Fitting an antibody to an addiction module protein

How can an antibody cover an oily surface while also satisfying the acidic groups beside it? That is the problem at this largely helical site on an addiction module protein from Gammaproteobacteria. Nonpolar side chains benefit from leaving water, whereas buried carboxylates need new polar partners.

Target sequence: MEVVWSPLALEKLGDAAEFIALDNPVAAKNWINEAFDKTELLGTMPEIGRMVPEMPHTHYREVLFGHYRIIYSLGIEIRILTVRNCRQTLTESDV

Starting antibody Fv: VH: QVQLVQSGAEVKKPGASVKVSCKASGYFFILYIIHWVRQAPGQGLEWMGRILPYNGNTKYAPRLQDRVTMTRDTSTSTVYMELSSLRSEDTAVYYCARSGGDSLAYWGQGTTVTVSS VL: DVVMTQSPLSLPVTLGQPASISCKSSQSLLHSDGHTLLNWFQQRPGQSPRRLIYEASNRDSGVPDRFSGSGSGTDFTLKISRVEAEDVGVYYCMQSLHLSLTFGQGTRLEIK

This is the structural model for those sequences.
Amino acid sequence: MEVVWSPLALEKLGDAAEFIALDNPVAAKNWINEAFDKTELLGTMPEIGRMVPEMPHTHYREVLFGHYRIIYSLGIEIRILTVRNCRQTLTESDV
Amino acid sequence: QVQLVQSGAEVKKPGASVKVSCKASGYFFILYIIHWVRQAPGQGLEWMGRILPYNGNTKYAPRLQDRVTMTRDTSTSTVYMELSSLRSEDTAVYYCARSGGDSLAYWGQGTTVTVSS
Amino acid sequence: DVVMTQSPLSLPVTLGQPASISCKSSQSLLHSDGHTLLNWFQQRPGQSPRRLIYEASNRDSGVPDRFSGSGSGTDFTLKISRVEAEDVGVYYCMQSLHLSLTFGQGTRLEIK
């Protein structure tokens, strides 16, 4: 199953990586690569993420990645909808 | 520091094409949309389109979509805007701008394109 | 396309005095997420545009606090509390909710 990143999700990943890069530019690059590697697994295991608890009426799923939640949907393809800090409540407007 | 450095000024005849480059540095190139905006002499700003460097996806302003092509080279962190079938009204300064905050956060220095017979 | 209308188009101001620029959109700029996608840019003579304000009221990094944005829905205002010589230029509003992105006509600020 193909994994496709939305423009919003890429920008959120970039913002997080730029924050990490303030302390350690090498760690920021590795972190980006790990995020892509983690989400690539969704192409073979699309239901490994749990249902997003604050949006029970949707079929959005999440995988945890360090201090971040990677929110995705299942369809013809897996779409990476956004990347959010674990301390933030997710609403439908955030996707 | 985020920088967008554009190619130099161009002088073209009507009917020709122009290709302007925008080389990005100081950030993770594939993650941010690049927009193109132009400004005719003494005029306001006109959005031309955008490209997502991650996969090369584009969206163009409807009035330009038949003549504009945007591409990128991830190995050089460079985006390109090509405008074909040039007319005198295409004389303008052409800017690239990077996305941020659902807006145009960083701008290139501009590239002057002059179309004259 | 969303039409952005600025007023005034020319704004002569005495140094140290306040300035105010209006921008009106033909459609609401309120996104369903609660954010208002109205932006302000400054273009000094011979320079590229510089973002001042995003999301109607958020000042960009490095922008002096004498600049402020306000408004909602379709009516927006950029204010400069005390105009300085370096503020000379053209000011544009831009909506970023709908593609195509669209700009106001520009307001030329001059010191009289």

Each chain is numbered sequentially, without an antibody scheme. Antibody residues are marked VH or VL, and unmarked residues belong to the target. Every structure here, and every gain, loss or neutral result, is a computed estimate rather than a measurement.

1. What does VH p.Tyr54Ser do, given that the tyrosine rests against the target's Trp5, Leu10 and Phe36? The modelled interface deteriorates sharply, and the antibody can no longer be placed reliably. Serine is probably too small and polar to cover this hydrophobic patch. The starting sequence remains the working design.

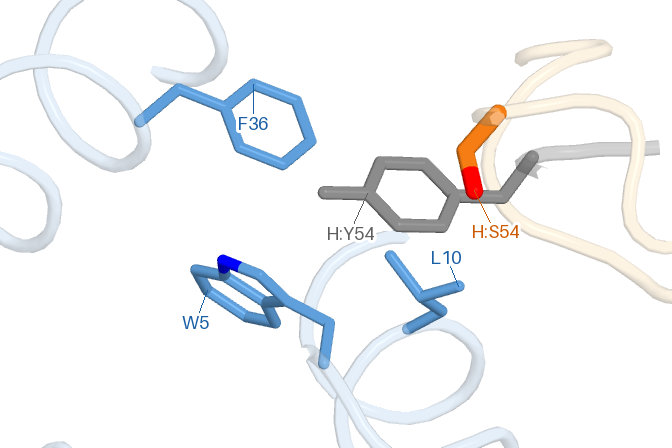
VH p.Tyr54Ser, with the old side chain in gray, the new one in orange, and target Trp5, Leu10 and Phe36 in blue. Dashes in these pictures mark polar contacts in a single prediction; only those that persist from model to model count as bonds in the text.

2. VH Leu52 touches Leu10, and the backbone of VH Gly101 hydrogen-bonds to Glu11. How does VH p.Leu52Gln/p.Gly101Ser fare? The modelled interface deteriorates, and the mutant is dropped. With no dependable structure to inspect, we cannot say which mutation is responsible.

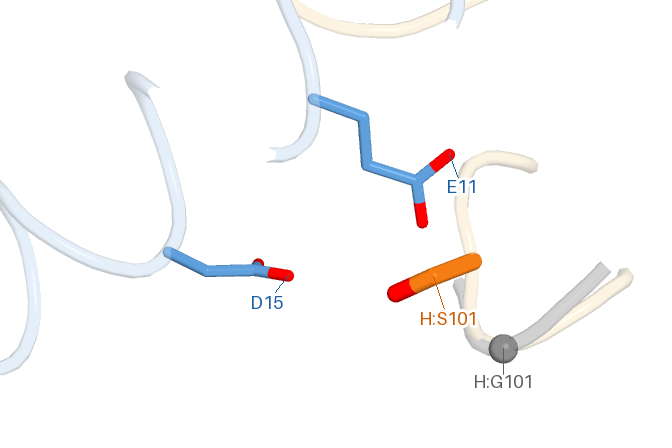
VH p.Gly101Ser, overlaid on the working design's pose, with target Glu11 and Asp15.

3. VH Tyr32 lies against Glu11, Gly14 and Glu18, hydrogen-bonding to the backbone of Gly14 and Asp15 and the side chains of Asp15 and Glu18. VH Tyr54 covers the Trp5 patch. What follows from VH p.Tyr32Phe/p.Tyr54Gly? The modelled interface deteriorates severely, leaving no credible pose. Losing a bonding hydroxyl and an entire ring could each be costly, so far as chemistry can tell us, and neither mutation is kept.

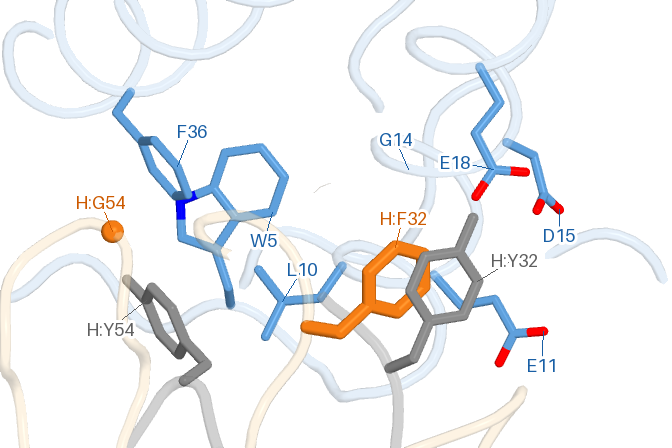
VH p.Tyr32Phe/p.Tyr54Gly with target Trp5, Leu10, Gly14, Asp15, Glu18 and Phe36.

4. What about VH p.Phe28Trp/p.Gly100Lys, where the phenylalanine sits among Ala17, Glu18, Ala28 and Ile32, and the glycine only grazes Glu11? Here the modelled interface deteriorates, and the working design stands. The tryptophan keeps those neighbours and adds Ala21, while the lysine scarcely meets Glu11. These contacts do not explain the loss, but they show that touching more need not mean fitting better.

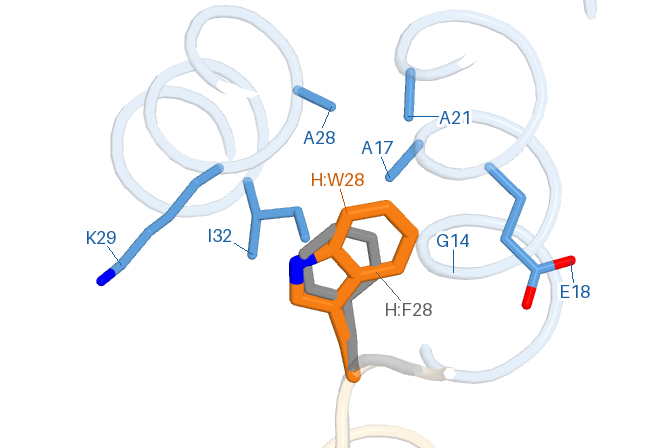
VH p.Phe28Trp among target Ala17, Glu18, Ala21, Ala28 and Ile32.

5. VH Tyr32 hydrogen-bonds to Gly14, Asp15 and Glu18, whereas VL His98 has no lasting contact with the target. What should we expect of VH p.Tyr32Phe/VL p.His98Glu? The modelled interface deteriorates greatly, with no trustworthy placement, and the pair is discarded. The missing hydroxyl is the likelier cause, although extra negative charge may also be unwelcome at an acidic site.

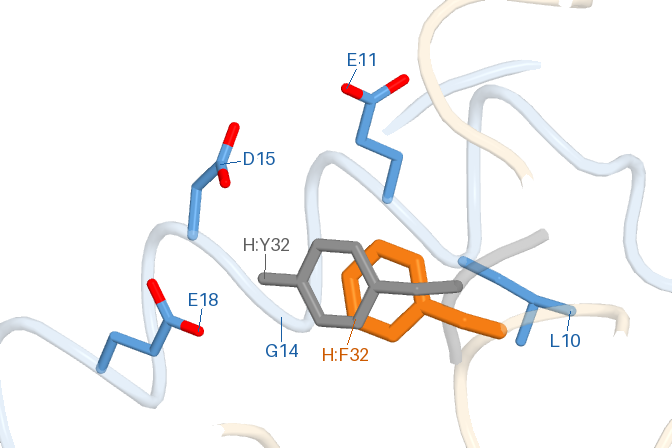
VH p.Tyr32Phe beside target Glu11, Gly14, Asp15 and Glu18.

6. Can leucine and glutamine stand in for aromatic rings in VH p.Phe28Leu/p.Tyr32Gln, one by Ala17 and Ile32, the other bonded to Gly14 and Asp15? The modelled interface deteriorates steeply, so both rings stay. No convincing complex emerges. Leucine is still oily and glutamine can still hydrogen-bond, which suggests that shape and reach matter in at least one of these places.

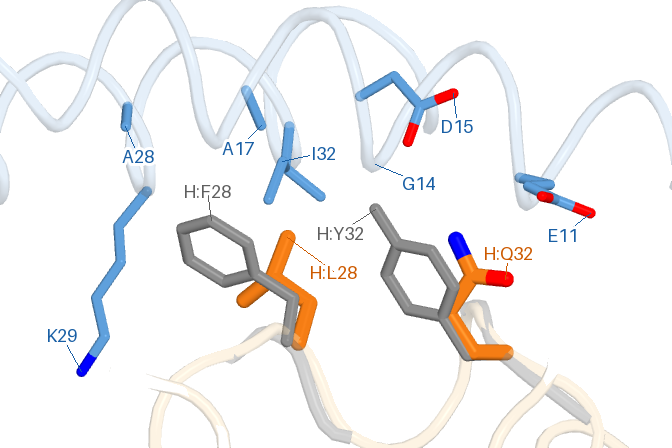
VH p.Phe28Leu/p.Tyr32Gln, overlaid on the working design's pose, with target Gly14, Asp15, Ala17 and Ile32.

7. VH Leu31 nestles against Leu10, Leu13, Gly14 and Phe36, and VH Gly101 bonds through its backbone to Glu11. Where does VH p.Leu31Phe/p.Gly101Glu take us? The modelled interface improves, and this mutant becomes the working design. The phenylalanine keeps leucine's partners and reaches Ile32, while VH Phe28 gains a backbone hydrogen bond to Glu18. The glutamate merely brushes Glu11, so fuller hydrophobic packing is a plausible explanation, though the two effects are not separated.

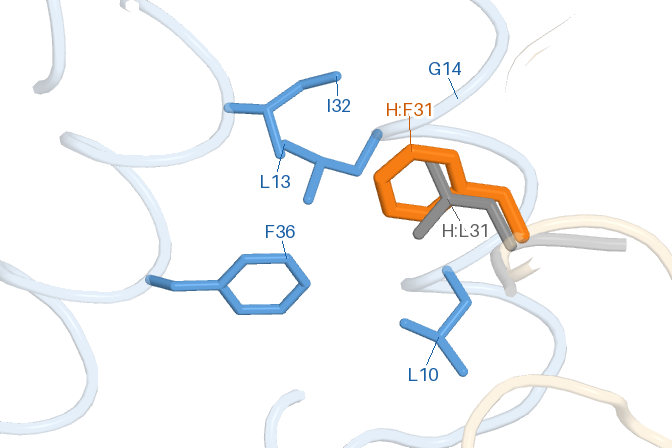
VH p.Leu31Phe with target Leu10, Leu13, Gly14, Ile32 and Phe36.

8. VH Phe31 now meets Leu10, Leu13, Gly14, Ile32 and Phe36, with VH Leu52 also on Leu10. What comes of VH p.Phe31Trp/p.Leu52Glu? The modelled interface deteriorates drastically, and the mutant, whose orientation is uncertain, is set aside. Tryptophan may be too bulky, a carboxylate may sit poorly against Leu10, or both.

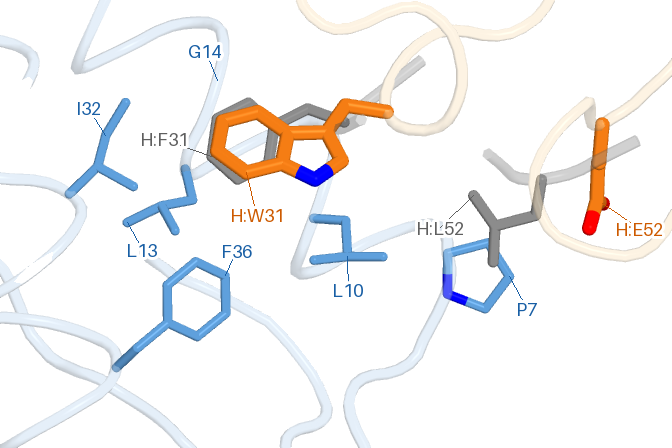
VH p.Phe31Trp/p.Leu52Glu with target Pro7, Leu10, Leu13, Ile32 and Phe36.

9. How does the site respond to VH p.Tyr27Arg/p.Tyr32Leu, when the first tyrosine only skims Glu18 and the second hydrogen-bonds to Gly14 and Asp15? The modelled interface deteriorates heavily, and both tyrosines are retained. No reliable arrangement is found. Leucine's side chain cannot supply those bonds, which probably matters, but the arginine may contribute too.

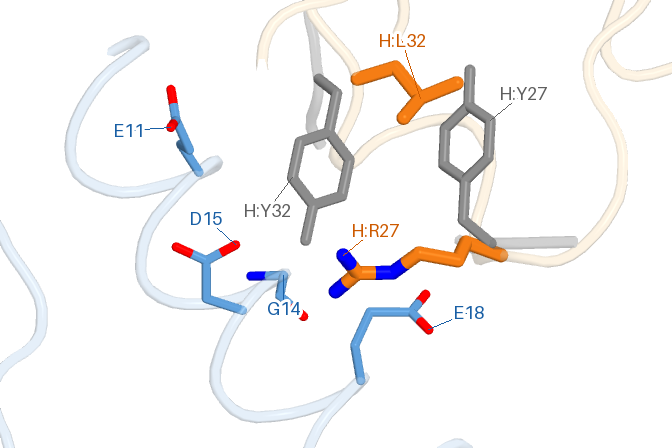
VH p.Tyr27Arg/p.Tyr32Leu, overlaid on the working design's pose, with target Glu11, Gly14, Asp15 and Glu18.

10. And VH p.Tyr27Pro/p.Phe31Trp, which alters the light touch on Glu18 and the ring among Leu10, Leu13 and Phe36? By a wide margin the modelled interface deteriorates, without a settled pose, and the working design is unchanged. Tryptophan is again a suspect, although proline could also distort this first VH binding loop.

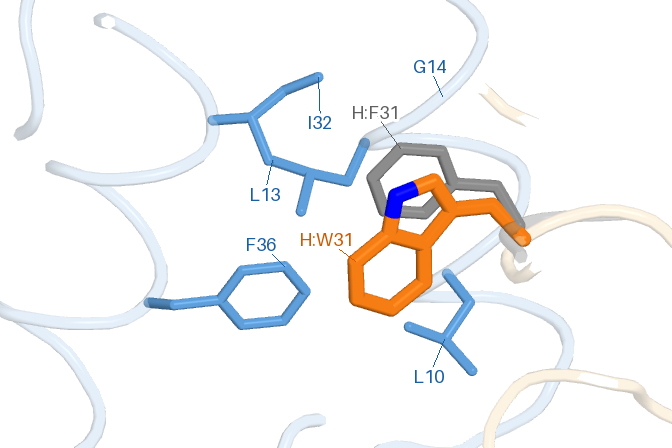
VH p.Phe31Trp, overlaid on the working design's pose, with target Leu10, Leu13, Gly14, Ile32 and Phe36.

11. VH Phe28 contacts Ala17, Glu18, Ala21, Ala28 and Ile32, while VH Glu101 hardly reaches Glu11. What if they trade side chains, in VH p.Phe28Glu/p.Glu101Phe? The modelled interface deteriorates badly, and the swap is rejected. The new contacts cannot be read with confidence, but an acid on a mostly nonpolar surface beside Glu18 seems a poor match.

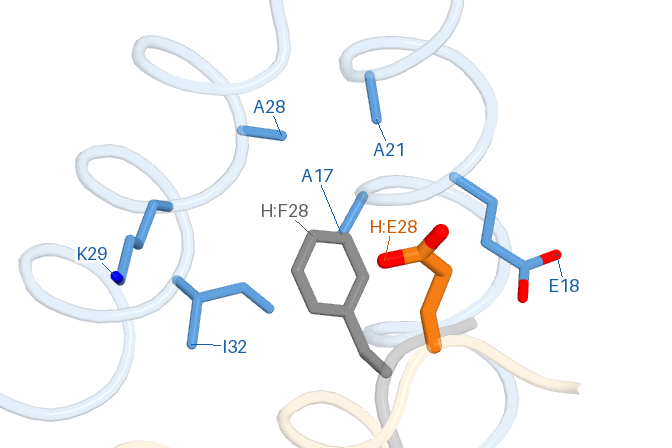
VH p.Phe28Glu among target Ala17, Glu18, Ala21, Ala28 and Ile32.

12. With VH Leu52 against Leu10 and VH Gly100 just brushing Glu11, what does VH p.Leu52Gln/p.Gly100Arg bring? The modelled interface improves, and both mutations join the working design. Glutamine still leans on Leu10, and arginine forms a salt bridge with Asp15, something the lysine of mutant 4 did not do. That charge pairing is a likely contributor, though arginine is not tested alone. Notice that the same glutamine appeared in mutant 2, so a losing pair does not condemn each member.

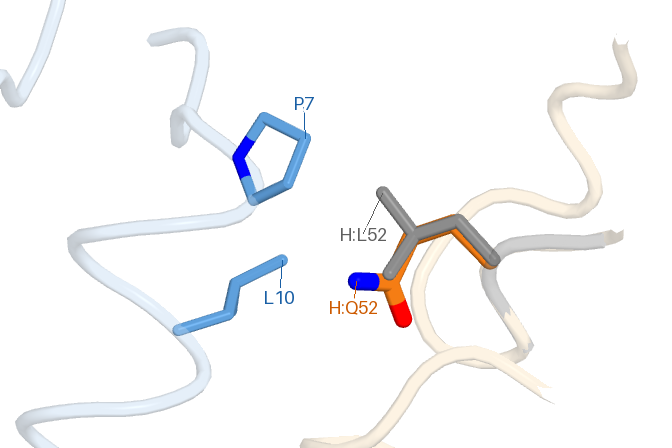
VH p.Leu52Gln beside target Pro7 and Leu10.

13. What happens with VH p.Phe28Tyr/p.Tyr54Thr, which changes the ring near Ala17, Ala21 and Ala28 and the ring covering Trp5, Leu10 and Phe36? The modelled interface deteriorates sharply, and neither mutation goes forward. The new tyrosine loses Ala21 and Ala28, threonine retains only Leu10, and VH Tyr32 gives up its bond to the Gly14 backbone. Poorer hydrophobic coverage at both positions probably underlies the result.

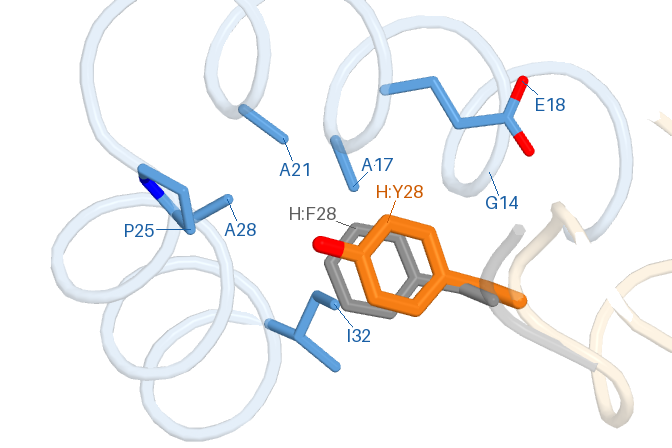
VH p.Phe28Tyr with target Ala17, Glu18, Ala21, Ala28 and Ile32.

14. VL Thr36 makes no consistent contact with the target. Does VL p.Thr36Asn matter? The modelled interface is essentially unchanged, and threonine stays. Asparagine also fails to engage the target, which presumably explains the neutral result.

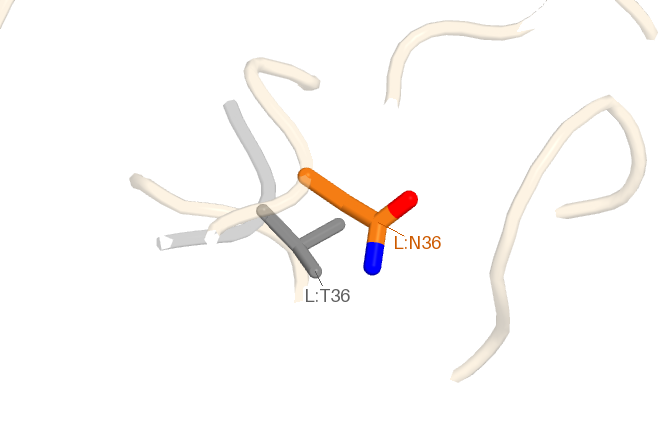
VL p.Thr36Asn, with no target residue near enough to draw.

15. VH Leu104, in the third VH binding loop, has no regular partner on the target. What is the effect of VH p.Leu104Tyr? The modelled interface holds about level, and the mutation is not adopted. Tyrosine finds no steady partner either, so its added surface apparently goes unused.

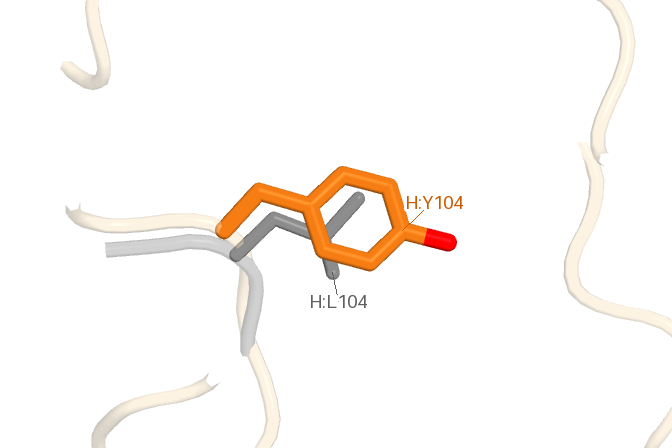
VH p.Leu104Tyr, with no target residue within drawing distance.

16. VH Ser99, in the same loop, makes only glancing contact with Glu11. How does VH p.Ser99Tyr turn out? The modelled interface improves, and the working design takes the tyrosine. The ring itself hardly touches Glu11, but neighbouring VH Arg100 now rests against that residue. The benefit belongs to this single mutation and may be indirect, through the positioning of the loop.

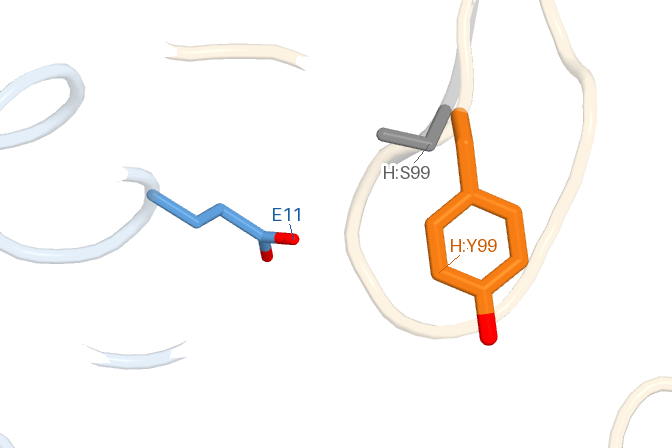
VH p.Ser99Tyr near target Glu11.

The best design overall is mutant 16, which carries VH p.Leu31Phe/p.Leu52Gln/p.Ser99Tyr/p.Gly100Arg/p.Gly101Glu and the original VL. Its modelled interface is greatly improved over the start and is predicted with confidence.

Final sequences: VH: QVQLVQSGAEVKKPGASVKVSCKASGYFFIFYIIHWVRQAPGQGLEWMGRIQPYNGNTKYAPRLQDRVTMTRDTSTSTVYMELSSLRSEDTAVYYCARYREDSLAYWGQGTTVTVSS VL: DVVMTQSPLSLPVTLGQPASISCKSSQSLLHSDGHTLLNWFQQRPGQSPRRLIYEASNRDSGVPDRFSGSGSGTDFTLKISRVEAEDVGVYYCMQSLHLSLTFGQGTRLEIK

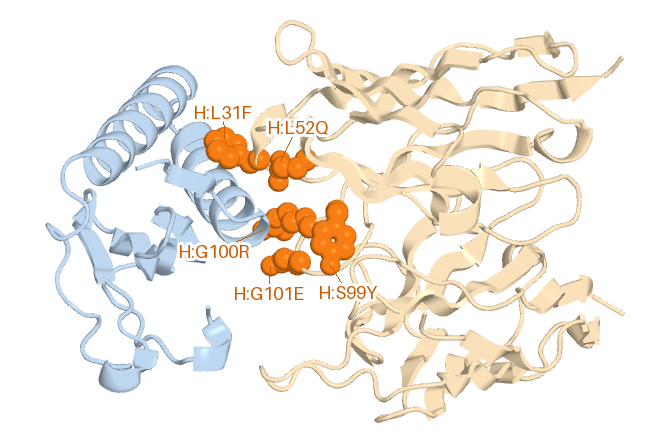
The whole final complex, with the target in pale blue, the antibody in pale orange, and side chains that differ from the start as orange spheres.

What, then, does this target want? The predictions favor well-fitted aromatic rings on its hydrophobic surface: VH Phe28 against Ala17, Ala21, Ala28 and Ile32, VH Phe31 against Leu10, Leu13, Ile32 and Phe36, and VH Tyr54 over Trp5, Leu10 and Phe36. Around them, VH Ile30, VH Ile33 and VH Gln52 touch Phe36, Pro7 and Leu10, respectively.

Along the acidic stretch, they favor VH Tyr32 hydrogen-bonding to Gly14 and Asp15, and VH Arg100 pairing with Asp15, with VH Tyr99 alongside. VH Glu101 bonds to Glu11 through its backbone in the final model, so that contact implies no need for an acid there.

The predictions argue most directly against a small side chain at VH position 54. They also discourage replacing VH Phe28 or VH Tyr32, or enlarging VH Phe31 to tryptophan, though that evidence comes entirely from paired mutations.